Researcher: What stands out on this target's surface?

Modeller: A tryptophan. It sits on a helix beside a loop carrying a phenylalanine and a proline, so the site offers a broad greasy patch, with acidic and basic residues around it. The target is a putative quinol monooxygenase from Actinomycetes, and the chain shown may be only one domain of it.

Target sequence: MLTAILDLSLRPDDLEASLATLREILVDTRAFPGCAGVEVLVDTTDPTHVVVFERWDSDEADAAYRAWRAGEGASGLGDLLAAPPTLTRFHTVD

Researcher: And the binder?

Modeller: A nanobody, numbered straight along the chain shown.

Starting nanobody: QVQLQESGGGLVQAGGSLRLSCAASGITVSRTVVAWYRQTPGKQRERIAIIFTSGSTNYVDSVKGRFTISRDDAKNTMYLQMNSLIPEDTAVYYCNLGTASLEGSEEFWGRGTQVTVSS

Co-folded model of the target and the binder:
């Protein structure tokens, strides 16, 4: 099980629309082979700070998903952002 | 309200072909993940083909090269072209749409159409 944390800084000019667009982007993510779940989290102190918490069945599923987004599955995520996103990967210890 | 209406099932001889259709109303298929599932009695539904919102497709190994999923955005309809059918393809076939919702995602299902492949 791999956990991927995608840290986003959204443009502040229409956060509801940005979250709606993010949800549309994540439809494919949730359906992608090996995706075990997705949660979208909003920072309680900063509504432009959003974290996408993803669980993947394997490192290979995560890698395949990222490759797909870099090619055939390209999304408009970058259009929503005030700064480049950060992606960090974890394996569960406990 | 979302409604899915499947058609095109029936009885076919092994080696034959069928085209399943799923007409959607109340939802735009081009903005959804669209999939076909099948189910034999006593088993769980199996997703056999998917087309992502991006247009990319994916198939399970047992149907690769024989089945083709597609959609016609102008008719708001999805299809499953089924070629080189074998008796093991006998099942109830369901169309499925996945979309975004305030709780993450939402799914819609057709009622199913029977496909029977005789030897």
């Amino acid at each position: 099980m791999l956990t991927a944390i995608l840290d986003l800084s959204l443009r502040p000019d229409d956060l509801e629309a940005s979250l709606a667009t993010l949800r549309e982007i994540l439809v494919d993510t949730r359906a992608f082979p090996g995706c075990a779940g997705v949660e979208v989290l909003v920072d309680t102190t900063d509504p432009t700070h959003v974290v996408v918490f993803e669980r993947w069945d394997s490192d290979e599923a995560d890698a395949a998903y990222r490759a797909w987004r870099a090619g055939e599955g390209a999304s408009g995520l970058g259009d929503l952002l005030a700064a480049p996103p950060t992606l960090t990967r974890f394996h569960t210890v406990d | 309200q979302v409604q899915l209406q499947e058609s095109g099932g029936g009885l076919v001889q092994a080696g034959g072909s069928l085209r399943l259709s799923c007409a959607a109303s109340g939802i735009t298929v081009s903005r959804t993940v669209v999939a076909w599932y099948r189910q034999t009695p006593g088993k769980q539904r199996e997703r056999i083909a998917i087309i992502f919102t991006s247009g990319s497709t994916n198939y399970v190994d047992s149907v690769k090269g024989r089945f083709t999923i597609s959609r016609d955005d102008a008719k708001n309809t999805m299809y499953l072209q089924m070629n080189s059918l074998i008796p093991e393809d006998t099942a109830v076939y369901y169309c499925n749409l996945g979309t975004a919702s305030l709780e993450g995602s939402e799914e819609f299902w057709g009622r199913g159409t029977q496909v029977t492949v005789s030897s």

The tryptophan is the target's Trp68, and the loop pair is Phe32 and Pro33. In the starting model, the binder's Phe52, in CDR2, packs against Trp68, Phe32, Asp28 and Ala31. Bear in mind that the structures and the effects on binding are all computed; no experiment stands behind them.

Researcher: The starting design is the first parent, then. How would you describe the impact of Val33→Leu/Ile50→Leu/Gly104→Ala on binding?

Modeller: Strongly negative, most likely, so the parent stays. In the parent, the binder's Val33 in CDR1 packs on the target's Val27, Asp28 and Ala31, Ile50 in CDR2 only grazes Ala31, and Gly104 in CDR3 makes a backbone hydrogen bond to Arg30. The variant gives no pose worth trusting, so its new contacts can't be read. Crowding is a possible cause, since leucine is larger than valine and alanine larger than glycine, but the three edits can't be separated.

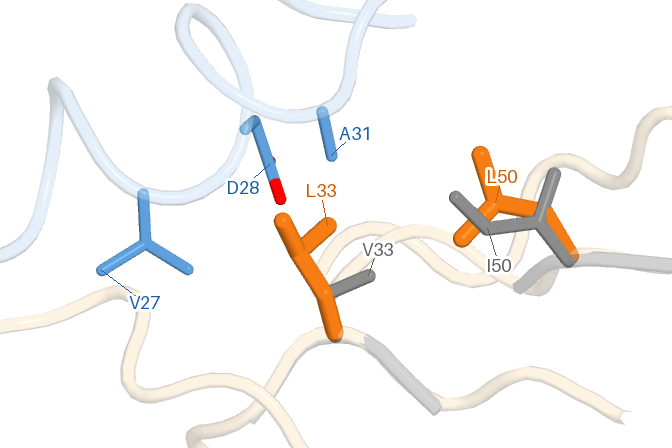
Val33→Leu and Ile50→Leu beside the target's Val27, Asp28 and Ala31, with old side chains gray, new ones orange and target residues blue, the variant laid onto the parent's pose. Only one of the repeated predictions is pictured each time, with dashes for its possible hydrogen bonds; the text follows the consensus of the predictions, so the two can differ.

Researcher: I'm tempted to drop Thr99→Ile/Ala100→Arg from the panel. Would that mean missing a better binder?

Modeller: No, drop it; predicted binding falls steeply. Both edits are in CDR3. In the parent, Thr99 lightly touches the target's Val27, and Ala100 packs on Arg23 and Glu24. In the variant the nanobody docks differently: Arg100 lies against Gly78, Ala83, Pro84 and Pro85 and hydrogen-bonds to the backbone of Leu81, while Ile99 has no steady contact. A long, positive side chain may fit poorly beside the target's own Arg23.

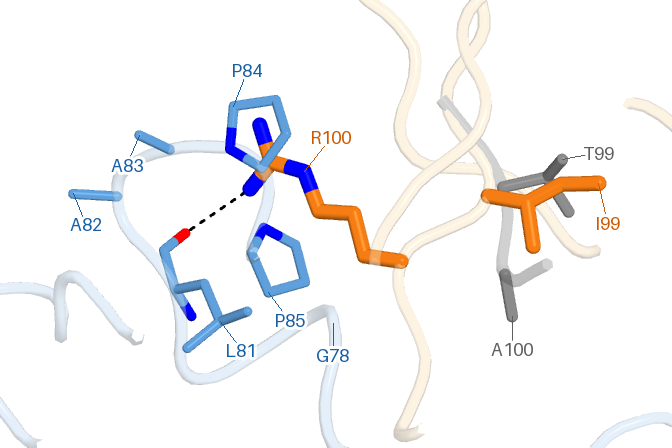
Thr99→Ile and Ala100→Arg with the target's Gly78, Leu81, Ala82, Ala83, Pro84 and Pro85, the old binder laid onto the new pose.

Researcher: Is binding impaired by Thr53→Leu/Ser105→Thr?

Modeller: Yes, badly impaired, by the prediction, and the parent holds. The binder's Thr53, in CDR2, packs on the target's Asp28 and hydrogen-bonds to it through both backbone and side chain. Leucine can't make the side-chain bond, which may matter next to an acid. Ser105, in CDR3, only brushes Arg30. With no reliable pose for the variant, the contacts don't settle which edit does the harm.

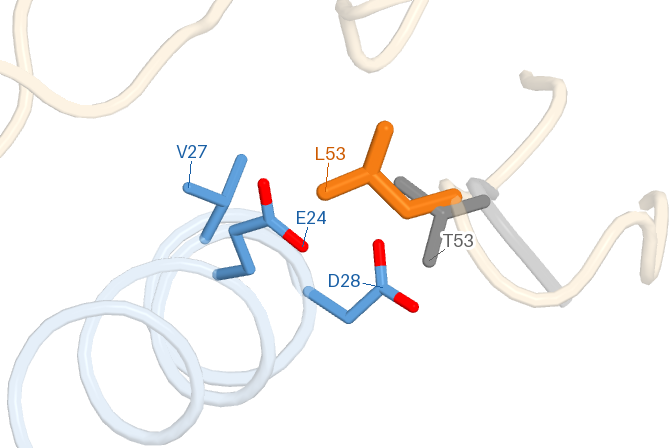
Thr53→Leu near the target's Glu24, Val27 and Asp28.

Researcher: How would you describe the impact of Thr53→Leu/Ser101→Thr on binding?

Modeller: Negative, most likely, though less drastically; the parent is unchanged. This time the pose is readable. Leu53 keeps the backbone hydrogen bond to the target's Asp28, loses the side-chain one, and spreads onto Glu24 and Val27. Residue 101, in CDR3, lightly touches Arg23 before and after. The binder's Val33 also loses its packing on Ala31. The extra greasy contact apparently doesn't repay those losses here.

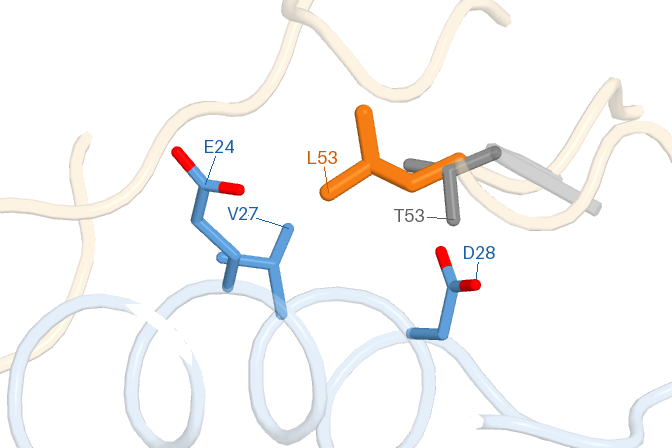
Thr53→Leu near the target's Glu24, Val27 and Asp28, in the variant that also carries Ser101→Thr.

Researcher: I'm tempted to drop Asn58→Phe/Glu103→Lys. Would that mean missing a better binder?

Modeller: Yes, keep it; it is predicted to bind better, and it becomes the parent. Asn58, at the edge of CDR2, barely reaches the target's Pro33, whereas Phe58 packs on it. A flat, greasy ring suits a proline better than a polar amide does, which probably helps. Residue 103, in CDR3, has no steady contact either way, so its share is unknown. The binder's Ser56 gives up a hydrogen bond to Glu72, evidently an affordable loss in this model.

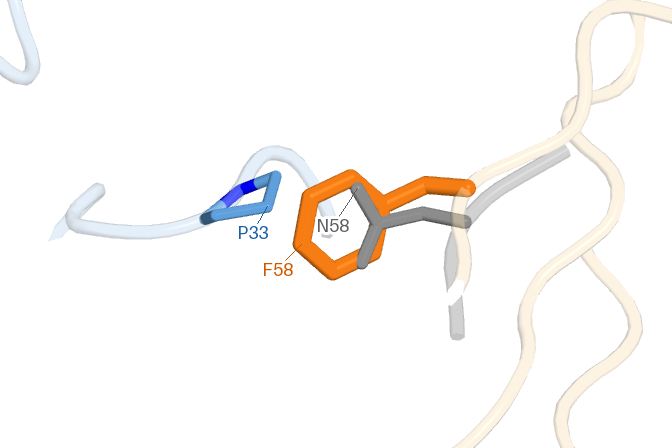
Asn58→Phe beside the target's Pro33.

Researcher: Is binding impaired by Val33→Ala/Thr53→Leu/Ser101→Thr, on this new parent?

Modeller: Yes, severely, the model suggests, and the parent stays. The binder's Val33 packs on the target's Val27, Asp28 and Ala31, and Thr53 has its paired hydrogen bonds to Asp28. Alanine is smaller and would offer less greasy surface, while leucine again forgoes the side-chain bond. That is only a plausible account, because the variant has no dependable pose and the edits come together.

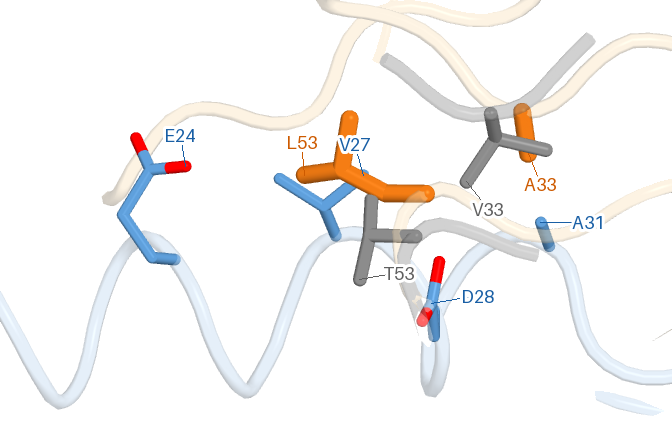
Val33→Ala and Thr53→Leu near the target's Glu24, Val27, Asp28 and Ala31.

Researcher: How would you describe the impact of Ser54→Asn/Ala100→Val on binding?

Modeller: Negative, most likely, so the parent is kept. In CDR2, Ser54 lightly touches the target's Asp28, Trp68, Glu72 and Gly73; Asn54 gains a side-chain hydrogen bond to the backbone of Glu72. In CDR3, residue 100 keeps its packing on Arg23 but trades Glu24 for Val27. The binder's Gly104 loses its backbone bond to Arg30. One new hydrogen bond doesn't guarantee a gain, and the contacts don't show which edit costs more.

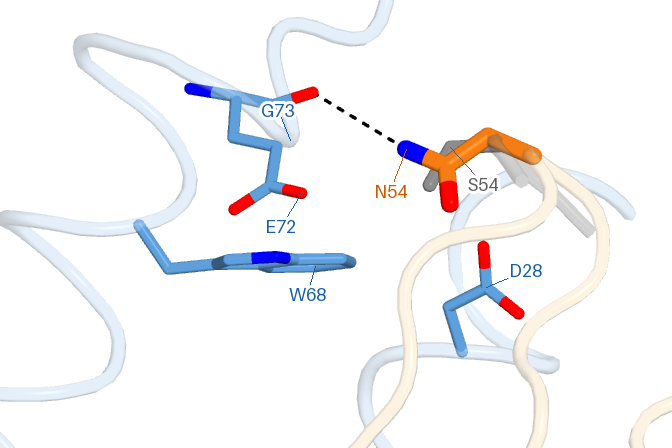
Ser54→Asn near the target's Asp28, Trp68, Glu72 and Gly73.

Researcher: I'm tempted to drop Ser54→Val/Ser101→Thr. Would that mean missing a better binder?

Modeller: Yes, keep it; binding is predicted to improve, and this is the new parent. Val54 packs on the target's Trp68 and Gly73 and makes a backbone hydrogen bond to Asp28. The binder's Phe58 now reaches Phe32 and Trp68 as well as Pro33. A greasy side chain beside the tryptophan is the likeliest help, though Ser101→Thr, still only grazing Arg23, comes along with it. Gly104's bond to Arg30 is lost here too, so that loss alone needn't sink a design.

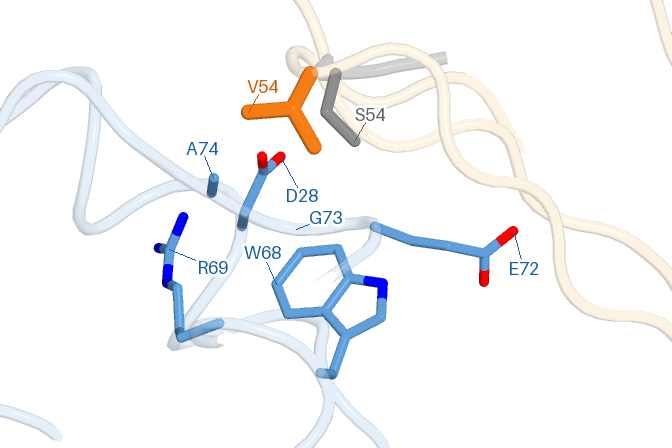
Ser54→Val near the target's Asp28, Trp68, Arg69, Glu72, Gly73 and Ala74.

Researcher: Thr53→Leu returns. Is binding impaired by Thr53→Leu/Leu102→Arg/Ser105→Thr?

Modeller: Not at all; the prediction is that it's enhanced, and the variant becomes the parent. Leu53 makes the same trade as before, losing the side-chain bond to the target's Asp28 while packing on Glu24, Val27 and Asp28. What's new is Arg102, in CDR3: it forms a salt bridge with Glu16, though it also sits close to the like-charged Arg23. Thr105 makes only light contact with Val27 and Arg30, and Val33 keeps Val27 but loses Asp28 and Ala31. The opposite charges of Arg102 and Glu16 may tip the balance, but no variant tests that edit alone.

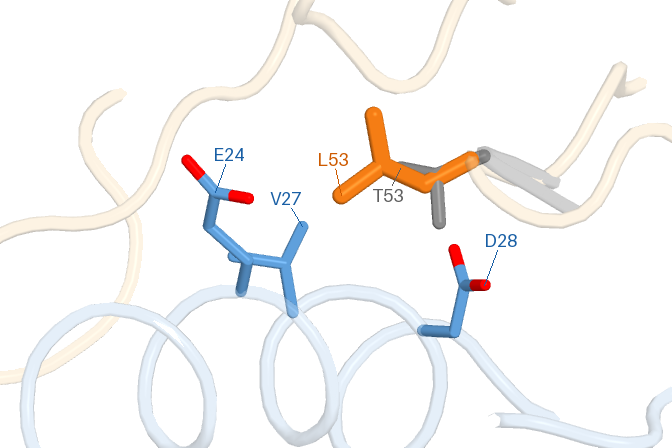
Thr53→Leu near the target's Glu24, Val27 and Asp28, in the variant that also carries Leu102→Arg and Ser105→Thr.

Researcher: How would you describe the impact of Thr28→Ala/Gly98→Ala on binding?

Modeller: Negligible, most likely, so the parent stays. Residue 28, in CDR1, has no steady contact with the target in either version. Residue 98, in CDR3, lightly touches the target's Val27 in both. Little changes at the interface, which fits the flat result.

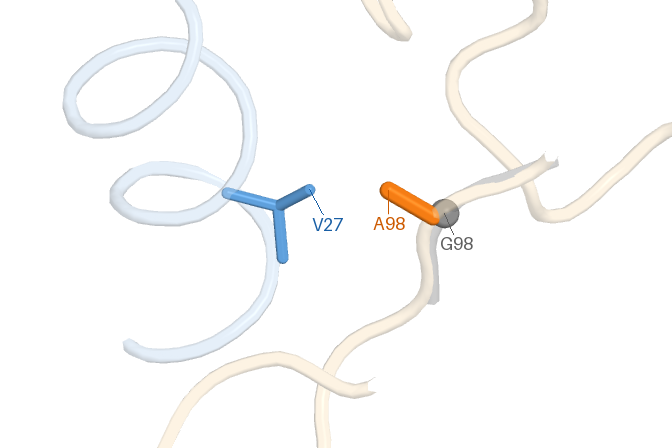
Gly98→Ala near the target's Val27.

Researcher: I'm tempted to drop Val33→Ala/Gly98→Ala. Would that mean missing a better binder?

Modeller: No, it is expected to bind about the same, and the parent is kept. The binder's Val33 packs on the target's Val27, while Ala33 only skims Val27 and Asp28. Leu53 also loses its packing on Asp28. In this parent Val33 already does less than it did at the start, which may be why trimming it costs so little.

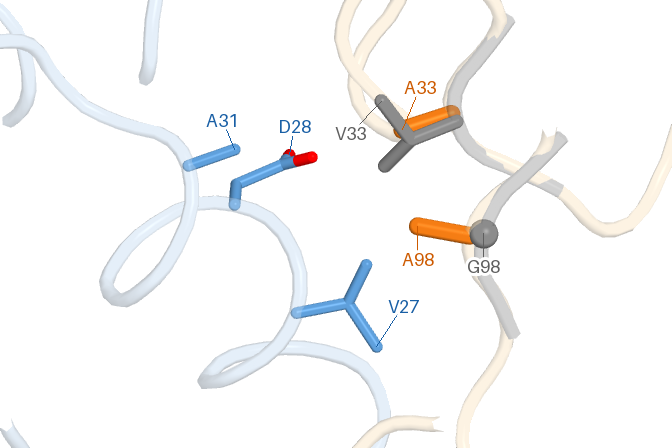
Val33→Ala and Gly98→Ala near the target's Val27, Asp28 and Ala31.

Researcher: Is binding impaired by Thr28→Ala/Thr57→Ile/Gly98→Ala?

Modeller: No, it's preserved, as far as the model can tell, and the parent remains. Residues 28 and 57 have no steady contact with the target before or after, and residue 98 still just touches Val27. Making residue 57 greasier brings no visible contact, so there is little reason to expect a shift.

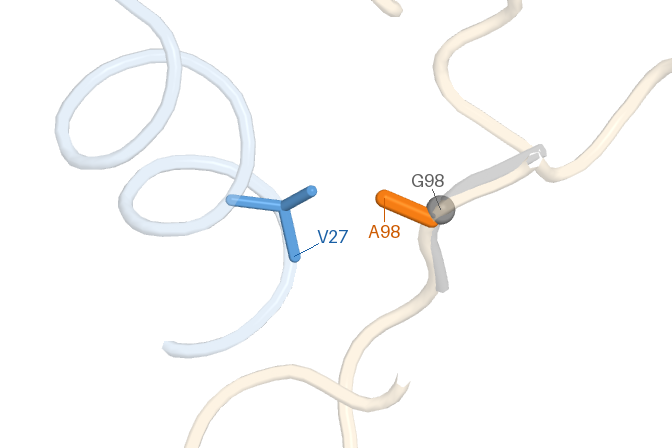
Gly98→Ala near the target's Val27, in the variant that also carries Thr28→Ala and Thr57→Ile.

Researcher: How would you describe the impact of Ile50→Ser/Phe52→Tyr/Val54→Ala on binding?

Modeller: Strongly negative, most likely; the parent stands. All three edits are in CDR2. In the parent, Phe52 packs on the target's Asp28, Ala31, Phe32 and Trp68, Val54 covers Trp68 and Gly73, and Ile50 grazes Ala31. Together the edits make this stretch more polar and smaller against a greasy patch, a reasonable suspect. The variant has no trustworthy pose, so the blame can't be divided.

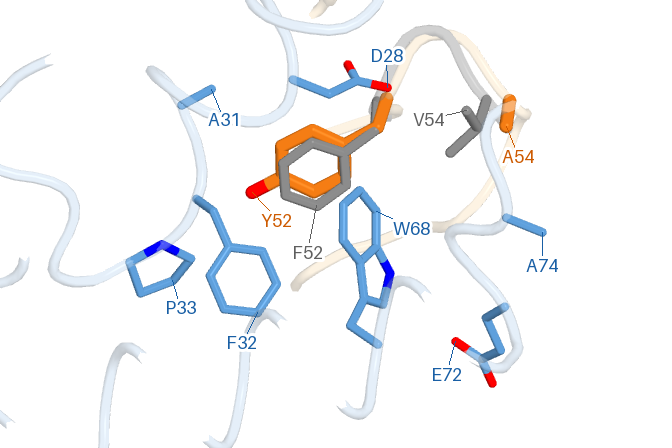
Phe52→Tyr and Val54→Ala near the target's Asp28, Ala31, Phe32, Pro33, Trp68, Glu72 and Ala74, the variant laid onto the parent's pose.

Researcher: I'm tempted to drop Thr28→Ala/Val33→Ala/Gly98→Ala. Would that mean missing a better binder?

Modeller: No, predicted binding is about the same, and the parent is unchanged. Ala33 again makes only light contact with the target's Val27 and Asp28, and Leu53 again loses Asp28. Adding Thr28→Ala to the earlier pair makes no evident difference, as expected for a residue that doesn't touch the target.

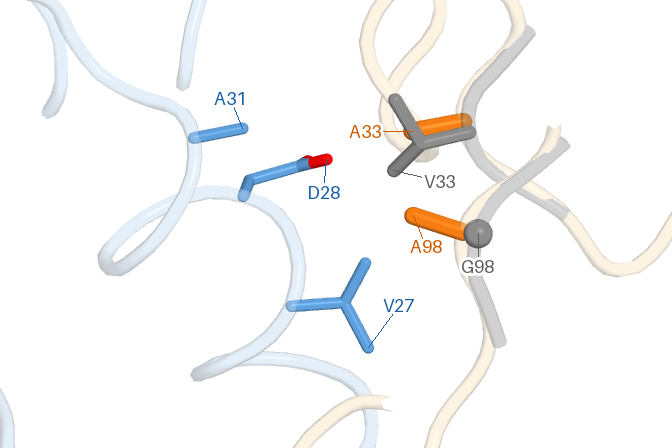
Val33→Ala and Gly98→Ala near the target's Val27, Asp28 and Ala31, in the variant that also carries Thr28→Ala.

Researcher: Is binding impaired by Phe52→Ile/Phe58→Lys/Thr99→His?

Modeller: Yes, heavily, according to the prediction, and the parent stays. Two aromatic rings go at once: Phe52, with its broad packing, and Phe58, which packs on the target's Phe32, Pro33 and Trp68. Thr99 only grazes Val27. Losing both rings, one of them to a charged lysine, probably weakens the hold on the greasy patch, but no reliable pose confirms it.

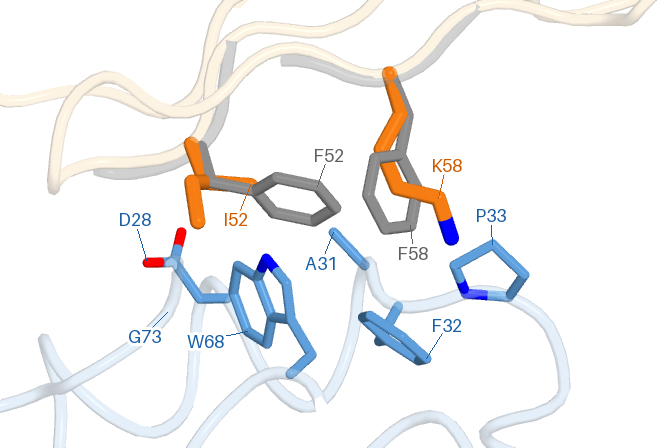
Phe52→Ile and Phe58→Lys near the target's Asp28, Ala31, Phe32, Pro33, Trp68 and Gly73, the variant laid onto the parent's pose.

Researcher: How would you describe the impact of Arg31→Lys/Phe58→Ile on binding?

Modeller: Negligible, most likely, and the parent is kept. Lys31, in CDR1, loses the salt bridge that Arg31 makes with the target's Glu24. Ile58 still packs on Phe32 and Pro33 but no longer on Trp68. Isoleucine stays greasy, which may be enough at this edge. The contacts lost would suggest some cost, and they don't explain why none appears.

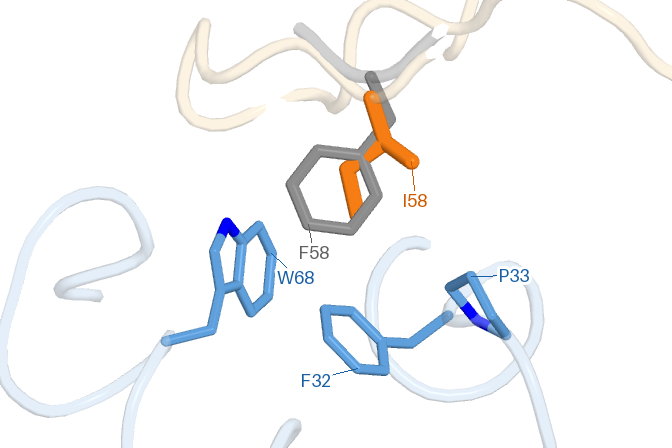
Phe58→Ile near the target's Phe32, Pro33 and Trp68, in the variant that also carries Arg31→Lys.

Researcher: So which design is best overall?

Modeller: The parent that took Thr53→Leu/Leu102→Arg/Ser105→Thr, on top of Asn58→Phe/Glu103→Lys and Ser54→Val/Ser101→Thr. It is predicted to bind far better than the starting design, with a confident modelled interface.

Best design: QVQLQESGGGLVQAGGSLRLSCAASGITVSRTVVAWYRQTPGKQRERIAIIFLVGSTFYVDSVKGRFTISRDDAKNTMYLQMNSLIPEDTAVYYCNLGTATRKGTEEFWGRGTQVTVSS

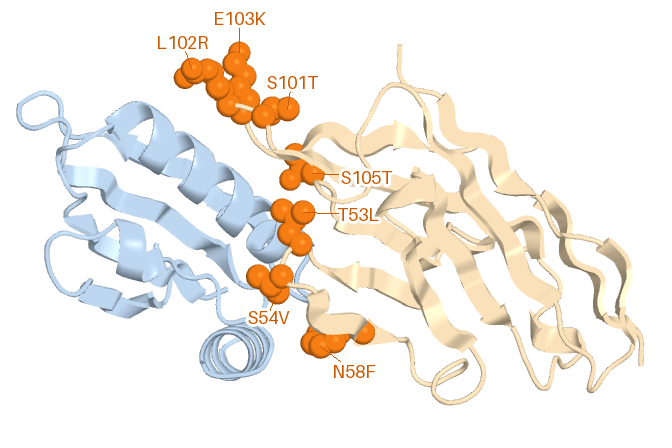
The whole complex, target pale blue and nanobody pale orange, with the side chains that differ from the starting design as orange spheres.

Researcher: What does this target want from a binder?

Modeller: The predictions favor a greasy CDR2 against the target's Trp68, Phe32 and Pro33. Phe52 is the centre of it, and both variants that replace it fare far worse, though always alongside other edits. Position 58 seems to want a greasy side chain: phenylalanine arrives with a gain, isoleucine appears tolerated, and lysine appears only in a failure. At 54, valine looks better suited than serine, while asparagine comes with a decline.

Researcher: And around that patch?

Modeller: Polar contacts frame it. Ser56 hydrogen-bonds to the target's Trp68 and Glu72, and Arg47 to the backbone of Ala31. In CDR3, an arginine at 102 can pair with Glu16, while position 100 seems to prefer small alanine: arginine and valine there both come with losses. Leucine at 53 depends on context, failing in earlier parents and succeeding in the last. Val33 can shrink to alanine in the final design, but not evidently in earlier ones. Avoid putting charge or extra polarity against the greasy patch, and don't expect much from positions such as 28 and 57 that never reach the target.